# Shaping a nanobody against a helix and loop of a response regulator

A cysteine sat in the middle of the binding site, on a helix that carried valines and a methionine toward one end and acidic side chains toward the other. Beside it ran a loop bearing proline, tyrosine and arginine. The target was a response regulator from Pseudomonadota, and the binder was a nanobody. Nothing here was measured; every structure and outcome was computed.

Target sequence: MSTLTGLRVLVVEDEPVVAMCLEDILEELGCVTVGPASRLSEGLSLAEERLDAAILDINLAGERSNAIAERLRARGIPFVFASGYGVAPEGYGAPMIEKPYRTDDIGAALTAILAGPR

Starting nanobody: QLQLVESGGGLVQPGGSLRLSCEASGFSISGLYAGWYRQAPGKQRELVAFIRSSGKTYYADSVKGRFTISRDNAKNTVYLQMNSLRPEDTAIYYCATFPRGSFDPDSPDSYWGKGTPVTVSS

In silico complex, binder last:
């Protein structure tokens, strides 16, 4: 809980109401939202910012967010996938959170990915 | 016991205005998200306007510039001011509230009113 305060978290989510919900959840956890990004090109640009973690919707207006995930992995930035429907991309080792989001679920997922090997 | 009650719907001519009210009973809307949804005959329910606990708002493209959502936490009430009404705005309008951090319309934590019909016709 206290380990999340001040963390910069990229949010990539194309549904405006869901993105607003994630901003409020992150604020409650003490995080700073980067974005939210609603399109793949915007997400790729923000993936170059200073980030501690990311929450990636699997689909962005019919496009897969794999390119963003690849860039974050290359930078060593941990992330979770979010899905309203099903199946996380394989090969990233990233957990998946199903919509609709709850603060506790987001908090637990972020804590888990940030507690990785050091 | 826990209720949202909409009022202010009715028949109005194109170009007219209506103000919808949604009063909560049995719980406080303070700290909750609130929204207005509508469902026209033969169509899916759609989000019209949304207001976060912080007061930030969202509007569907079809209503931007014509509709205004607001809240009065002291009166436990959410409003929708509808101006420049068009026949395509004809629908049953529903008020809903959600816990902060939740937008699931199917969640047991969401509350819905019974709806107030709005008809825009000559």
């Amino acid at each position: 809980m206290s380990t999340l305060t001040g963390l910069r978290v990229l949010v990539v989510e194309d549904e405006p109401v869901v993105a607003m919900c994630l901003e409020d959840i992150l604020e409650e956890l003490g995080c700073v939202t980067v974005g939210p990004a609603s399109r793949l090109s915007e997400g790729l640009s923000l993936a170059e910012e200073r980030l501690d973690a990311a929450i990636l919707d699997i689909n962005l207006a019919g496009e897969r967010s794999n390119a963003i995930a690849e860039r974050l992995r290359a930078r060593g930035i941990p992330f979770v996938f979010a899905s309203g429907y099903g199946v996380a991309p394989e090969g990233y080792g990233a957990p998946m959170i199903e919509k609709p989001y709850r603060t506790d679920d987001i908090g637990a997922a972020l804590t888990a990915i940030l507690a990785g090997p050091r | 016991q826990l209720q949202l009650v909409e009022s202010g719907g009715g028949l109005v001519q194109p170009g007219g205005s209506l103000r919808l009210s949604c009063e909560a009973s049995g719980f406080s809307i303070s700290g909750l998200y609130a929204g207005w949804y509508r469902q026209a005959p033969g169509k899916q329910r759609e989000l019209v306007a949304f207001i976060r606990s912080s007061g930030k708002t969202y509007y569907a493209d079809s209503v931007k510039g014509r509709f205004t959502i607001s809240r009065d936490n002291a009166k436990n009430t959410v409003y929708l001011q509808m101006n420049s009404l068009r026949p395509e705005d004809t629908a049953i309008y529903y008020c809903a509230t959600f816990p902060r951090g939740s937008f699931d319309p199917d969640s047991p934590d969401s509350y819905w009113g019974k709806g107030t019909p709005v008809t825009v016709s000559s």

Residues are numbered sequentially along each chain, not by an antibody scheme.

At the start, the binder's CDR1 residue Y33 lay against target C21 and hydrogen-bonded to target D24. In CDR2, F50 and Y58 covered target V17 and M20, while R52 formed salt bridges with target E23 and D24. In CDR3, R100 paired with target D24, E27 and E28, F103 rested on target V17, V18 and C21, and D104 met target P100.

## CDR3 between the helix and the loop

Trial 1 made the CDR3 substitution P99E, and predicted affinity rose. The proline had made no steady target contact, and the glutamate only grazed target R102. The pose shifted, giving binder Y37 a hydrogen bond to target E15 and bringing binder F98 onto target V17, while binder R52 lost its salt bridge to target E23. Charge attraction or a freer backbone may have helped. This design became the running best.

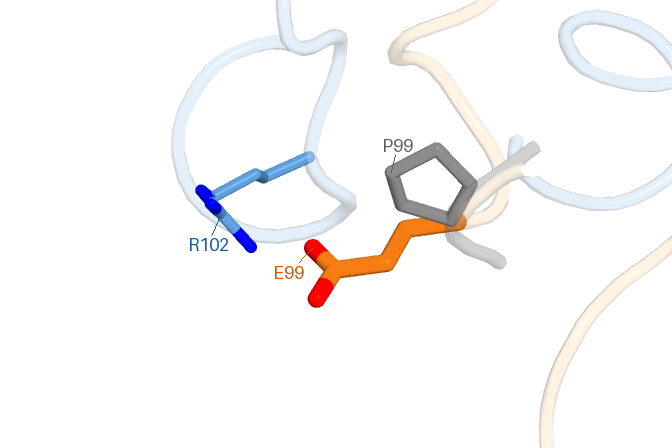
P99E near target R102, with the old binder laid onto the new pose; the old side chain is gray, the new one orange and the target's residues blue. Throughout, dashed lines are the polar contacts of just the one model drawn; a bond that most other predictions lack is treated as absent in the text.

Trial 2 combined R52K in CDR2 with G101F and D104L in CDR3, and was predicted to weaken binding greatly. Binder R52 had engaged target M20 and D24, binder G101 had shared a backbone hydrogen bond with target Y101, and binder D104 had brushed target Y85 and K99. The variant could not be placed reliably, so its contacts were unknown. A ring replacing glycine may have crowded the interface, but no substitution could be blamed individually.

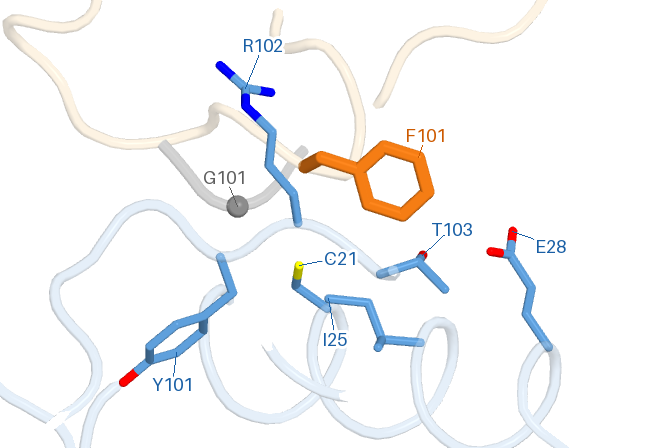
G101F among target C21, I25, E28, Y101, R102 and T103.

In trial 3, R100N in CDR3 had a negative predicted effect. In the running best, this arginine stretched along target C21 and I25, formed a salt bridge with target E28 and hydrogen-bonded to target T103. No trustworthy pose emerged with asparagine, which probably lacked the reach and charge to suit the acidic end of the helix.

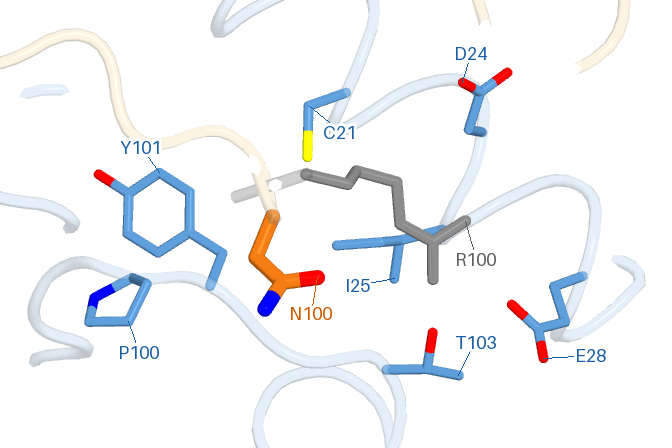
R100N with target C21, D24, I25, E28 and T103.

## CDR2 and CDR3 across the helix face

Trial 4 paired R52T in CDR2 with D104Y in CDR3, and predicted affinity fell. Threonine still touched target M20 and D24 but could not reproduce the arginine's salt bridge to D24. The tyrosine made firmer contact than the aspartate had, hydrogen-bonding to target E15 and leaning on target P100. In the shifted pose, binder S54 and K56 gained helix contacts, while binder Y37, L47 and F98 lost contacts with target E15, P16 and V17, respectively. The gains apparently did not cover the losses.

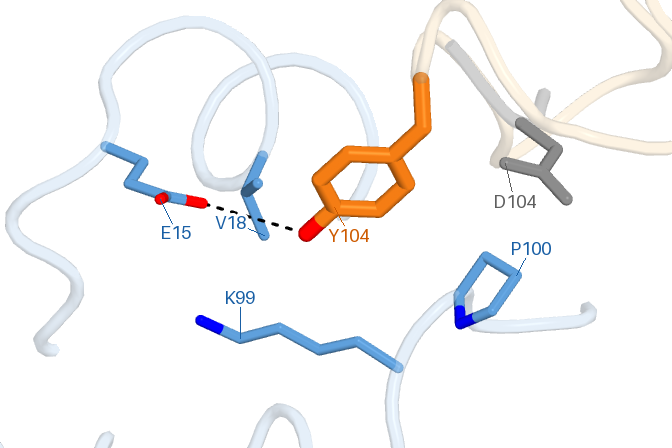
D104Y beside target E15, V18, K99 and P100, with the old binder laid onto the new pose.

Trial 5 brought together K56R in CDR2 and F103I and D106S in CDR3, a set predicted to diminish binding. Binder position 56, previously unengaged, gained a salt bridge to target E23, and position 106 stayed free of steady contact. Binder F103 had touched target E15 and V17 and made a backbone hydrogen bond with target K99; isoleucine met only target V17 and V18. Binder Y37 and P105 also let go of target E15. Added charge pairing was thus no guarantee of improvement.

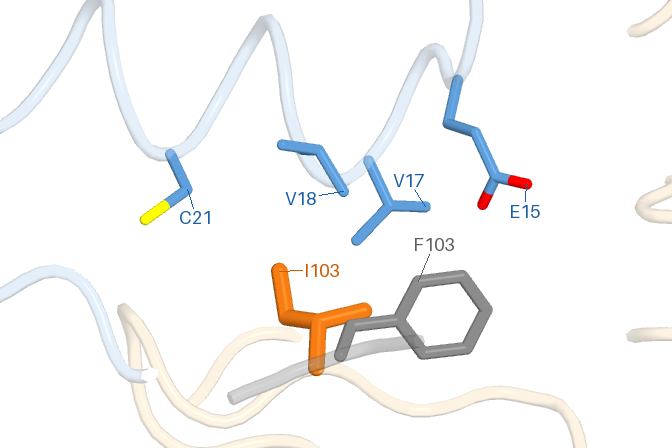
F103I with target E15, V17, V18 and C21.

Trial 6 introduced S102Y and F103Y in CDR3, which were predicted to strengthen binding. Where serine had only skimmed target K99 and P100, binder Y102 lay against target P100, Y101 and R102. Binder Y103 settled onto target V17, V18 and C21. The pose moved again, restoring the salt bridge from binder R52 to target E23 and the contact of binder Y58 with target P16, though binder Y37 lost its bond to target E15. Broad rings plausibly let CDR3 cover loop and helix together, but their separate shares were unresolved. Both joined P99E in the running best.

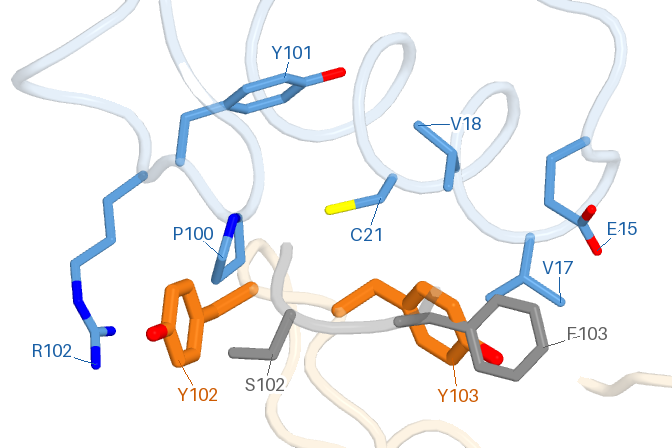
F103Y and S102Y with target V17, V18, C21, P100, Y101 and R102.

## The valine patch and its neighbours

With Y103L alone, in trial 7, predicted affinity fell steeply. Leucine kept the tyrosine's contacts with target V17 and V18 but did not reach target C21. Salt bridges from binder E99 to target R102 and from binder R100 to target D24 disappeared, although binder K56 gained one to target E27. Being hydrophobic seemed insufficient here; the ring's length and flat shape probably mattered.

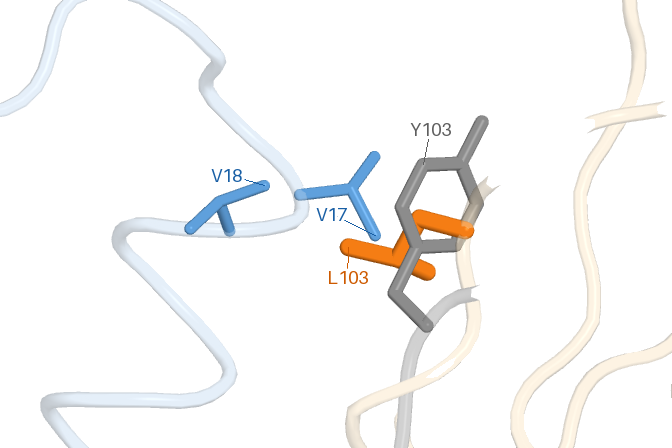
Y103L against target V17 and V18, with the old binder laid onto the new pose.

Trial 8 tested Y58V in CDR2 with G101M in CDR3, and the predicted effect was strongly negative. Binder Y58 had covered target P16 and M20, while binder G101 sat in light contact with target C21, I25 and residues 101 to 103. The variant had no dependable pose. Lost aromatic surface, added bulk in a narrow space, or both could have been responsible.

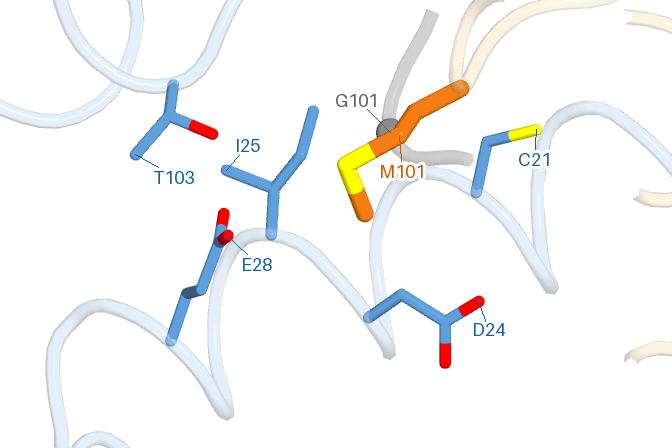
G101M among target C21, D24, I25, E28 and T103.

Trial 9 made E99G, Y102S and S110T, all in CDR3, and was predicted to diminish binding sharply. It removed the glutamate that by now formed a salt bridge with target R102, along with the ring covering target P100, Y101 and R102. Binder S110 had had no steady partner. The new placement was too uncertain to interpret, but a lost hold on the target loop was a reasonable inference.

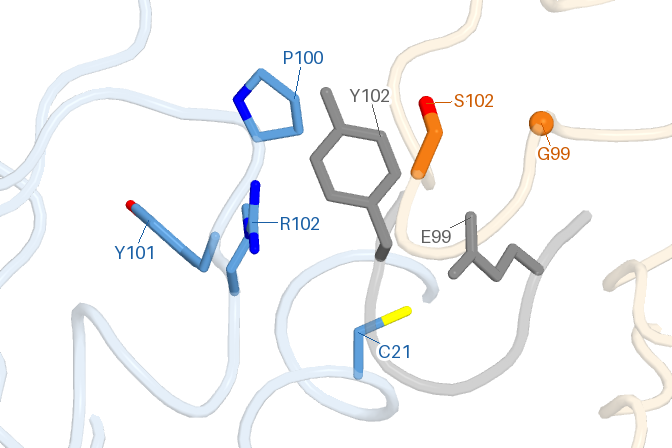
Y102S and E99G with target C21, P100, Y101 and R102.

In trial 10, Y58T and Y103F together made predicted affinity fall far below that of the running best. Threonine retained target M20 but lost target P16. Phenylalanine left target V18 and C21 and returned to its earlier arrangement on target E15 and V17, with a backbone hydrogen bond to target K99. As the pose shifted, binder E99 lost its salt bridge to target R102. The tyrosine hydroxyl may have influenced where the ring settled, although the CDR2 substitution confounded that reading.

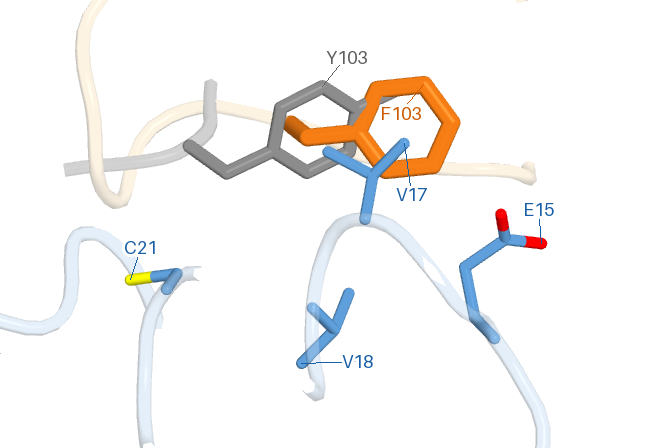
Y103F beside target E15, V17, V18 and C21.

Trial 11 altered each CDR, through Y33F, R52T and Y103D, and was predicted to weaken binding severely. Without its hydroxyl, binder residue 33 still touched target C21 and D24 but lost the hydrogen bond to D24. Binder T52 kept target M20 and gave up the salt bridges to target E23 and D24. Binder D103 paired with target K99 but left target V17 and C21. In the shifted pose, binder Y102 also slipped off target Y101 and R102. Both polar and nonpolar losses probably contributed.

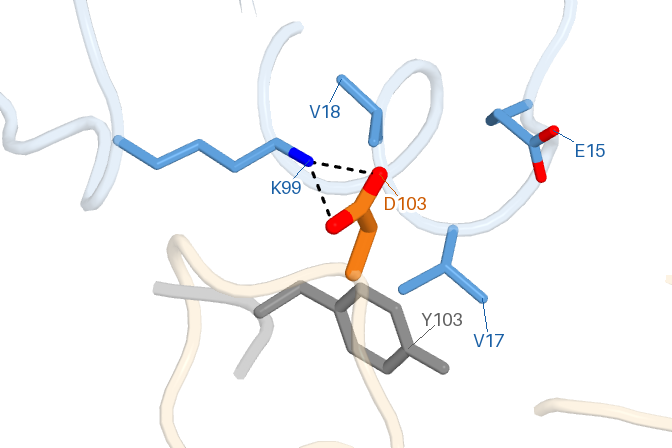
Y103D with target E15, V17, V18 and K99, with the old binder laid onto the new pose.

Trial 12 combined Y102G and D104F in CDR3, with a large negative predicted effect. Glycine kept none of the tyrosine's steady contacts with the target loop. Phenylalanine spread over target K99, P100 and Y101, where aspartate had met only P100. The pose changed, however, and binder R100 lost target D24 while binder Y103 lost target V18. A ring farther along CDR3 apparently could not stand in for the one at binder position 102.

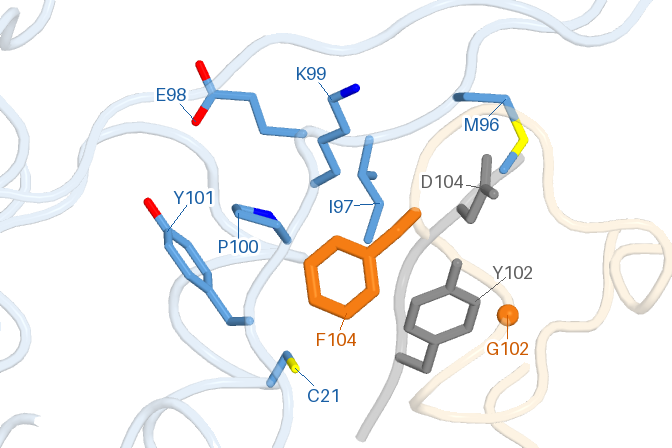
D104F and Y102G near target C21, K99, P100 and Y101, with the old binder laid onto the new pose.

Trial 13 made Y103W, and predicted affinity fell. Tryptophan kept target V17 and gained a backbone hydrogen bond with target K99, but lost target V18 and C21. The salt bridge between binder E99 and target R102 also broke. Together with the leucine result, this suggested that fit across the patch mattered more than sheer size.

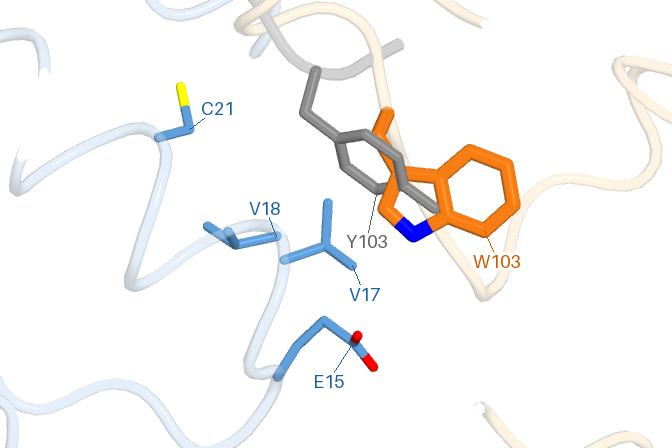
Y103W with target E15, V17, V18 and C21.

## The two ends of the helix

Trial 14 joined L32K in CDR1, S53T in CDR2 and R100K in CDR3, and was predicted to boost binding. Binder positions 32 and 53 had no steady target contact before or after. Binder K100 stayed against target D24 but lacked the arginine's salt bridges to target D24 and E28. The contacts did not explain the gain. All three substitutions were carried into the running best.

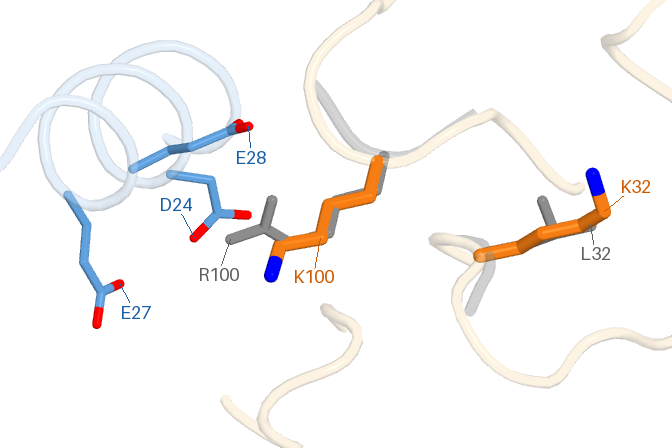
R100K and L32K with target D24, E27 and E28.

For trial 15, Y58P in CDR2 and D104G in CDR3, the predicted effect was heavily negative. Proline held target M20 but not P16, and glycine lost the aspartate's contact with target P100. Binder K100 moved from target D24 to a salt bridge with target E28. Both substitutions removed contact surface, and either might also have disturbed the backbone.

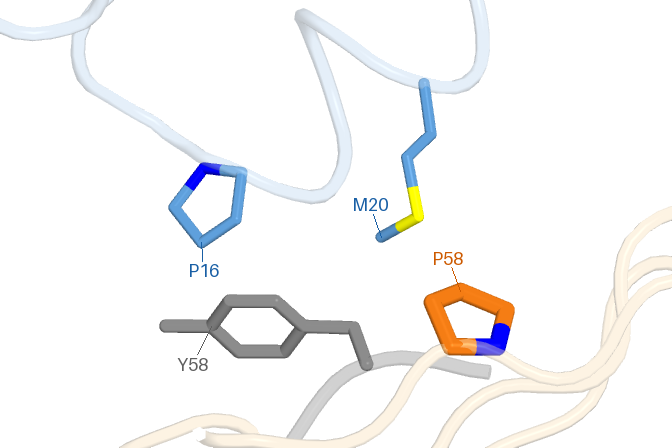
Y58P beside target P16 and M20.

Trial 16 placed G101D in CDR3 and was predicted to weaken binding. Where glycine had made only glancing contacts, aspartate hydrogen-bonded to target T103 but brought its negative charge close to target E28. Binder K100 lost target D24, and framework residue L47 lost target V17. Repulsion or crowding may have outweighed the new bond; crowding would also fit the earlier phenylalanine and methionine variants.

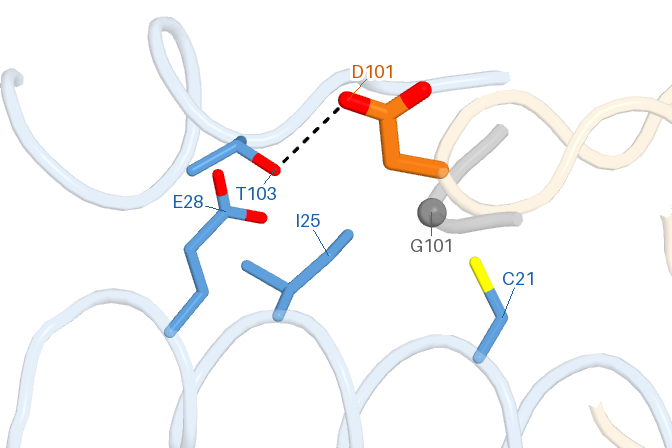
G101D among target C21, I25, E28 and T103.

## The interface as a whole

The best design overall came from trial 14 and carried L32K, S53T, P99E, R100K, S102Y and F103Y. Its predicted affinity was far above the starting design's, and its interface was modelled with moderate confidence.

Final nanobody: QLQLVESGGGLVQPGGSLRLSCEASGFSISGKYAGWYRQAPGKQRELVAFIRTSGKTYYADSVKGRFTISRDNAKNTVYLQMNSLRPEDTAIYYCATFEKGYYDPDSPDSYWGKGTPVTVSS

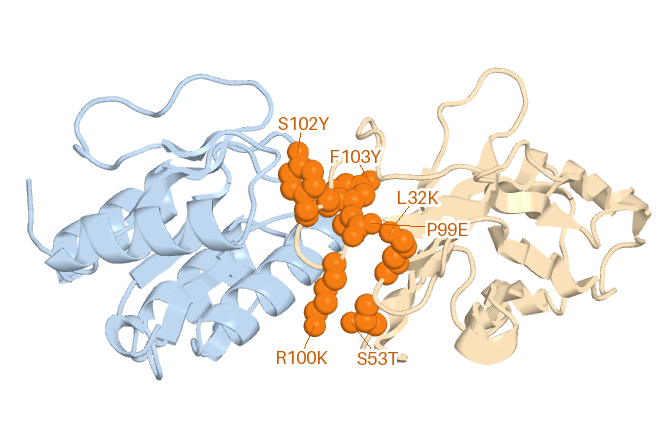
The whole final complex, with the target pale blue, the binder pale orange and side chains that differ from the start as orange spheres.

The predictions favored a binder with aromatic cover on both helix and loop: Y103 on target V17, V18 and C21, Y102 on target P100, Y101 and R102, and Y58 on target P16 and M20. Binder L47 and F50 completed the nonpolar surface around target V17. Facing the target's acids, they favored a hydrogen-bonding Y33 and long, positive side chains at binder positions 52 and 100. They also favored glutamate at binder 99, near target R102, and glycine at binder 101.

The clearest things to avoid, each tested alone, were leucine or tryptophan at binder 103, asparagine at 100 and aspartate at 101. The predictions also disfavored shrinking binder Y58 or Y102, replacing R52 or D104, and putting bulky residues at 101, although those warnings rested on combined substitutions.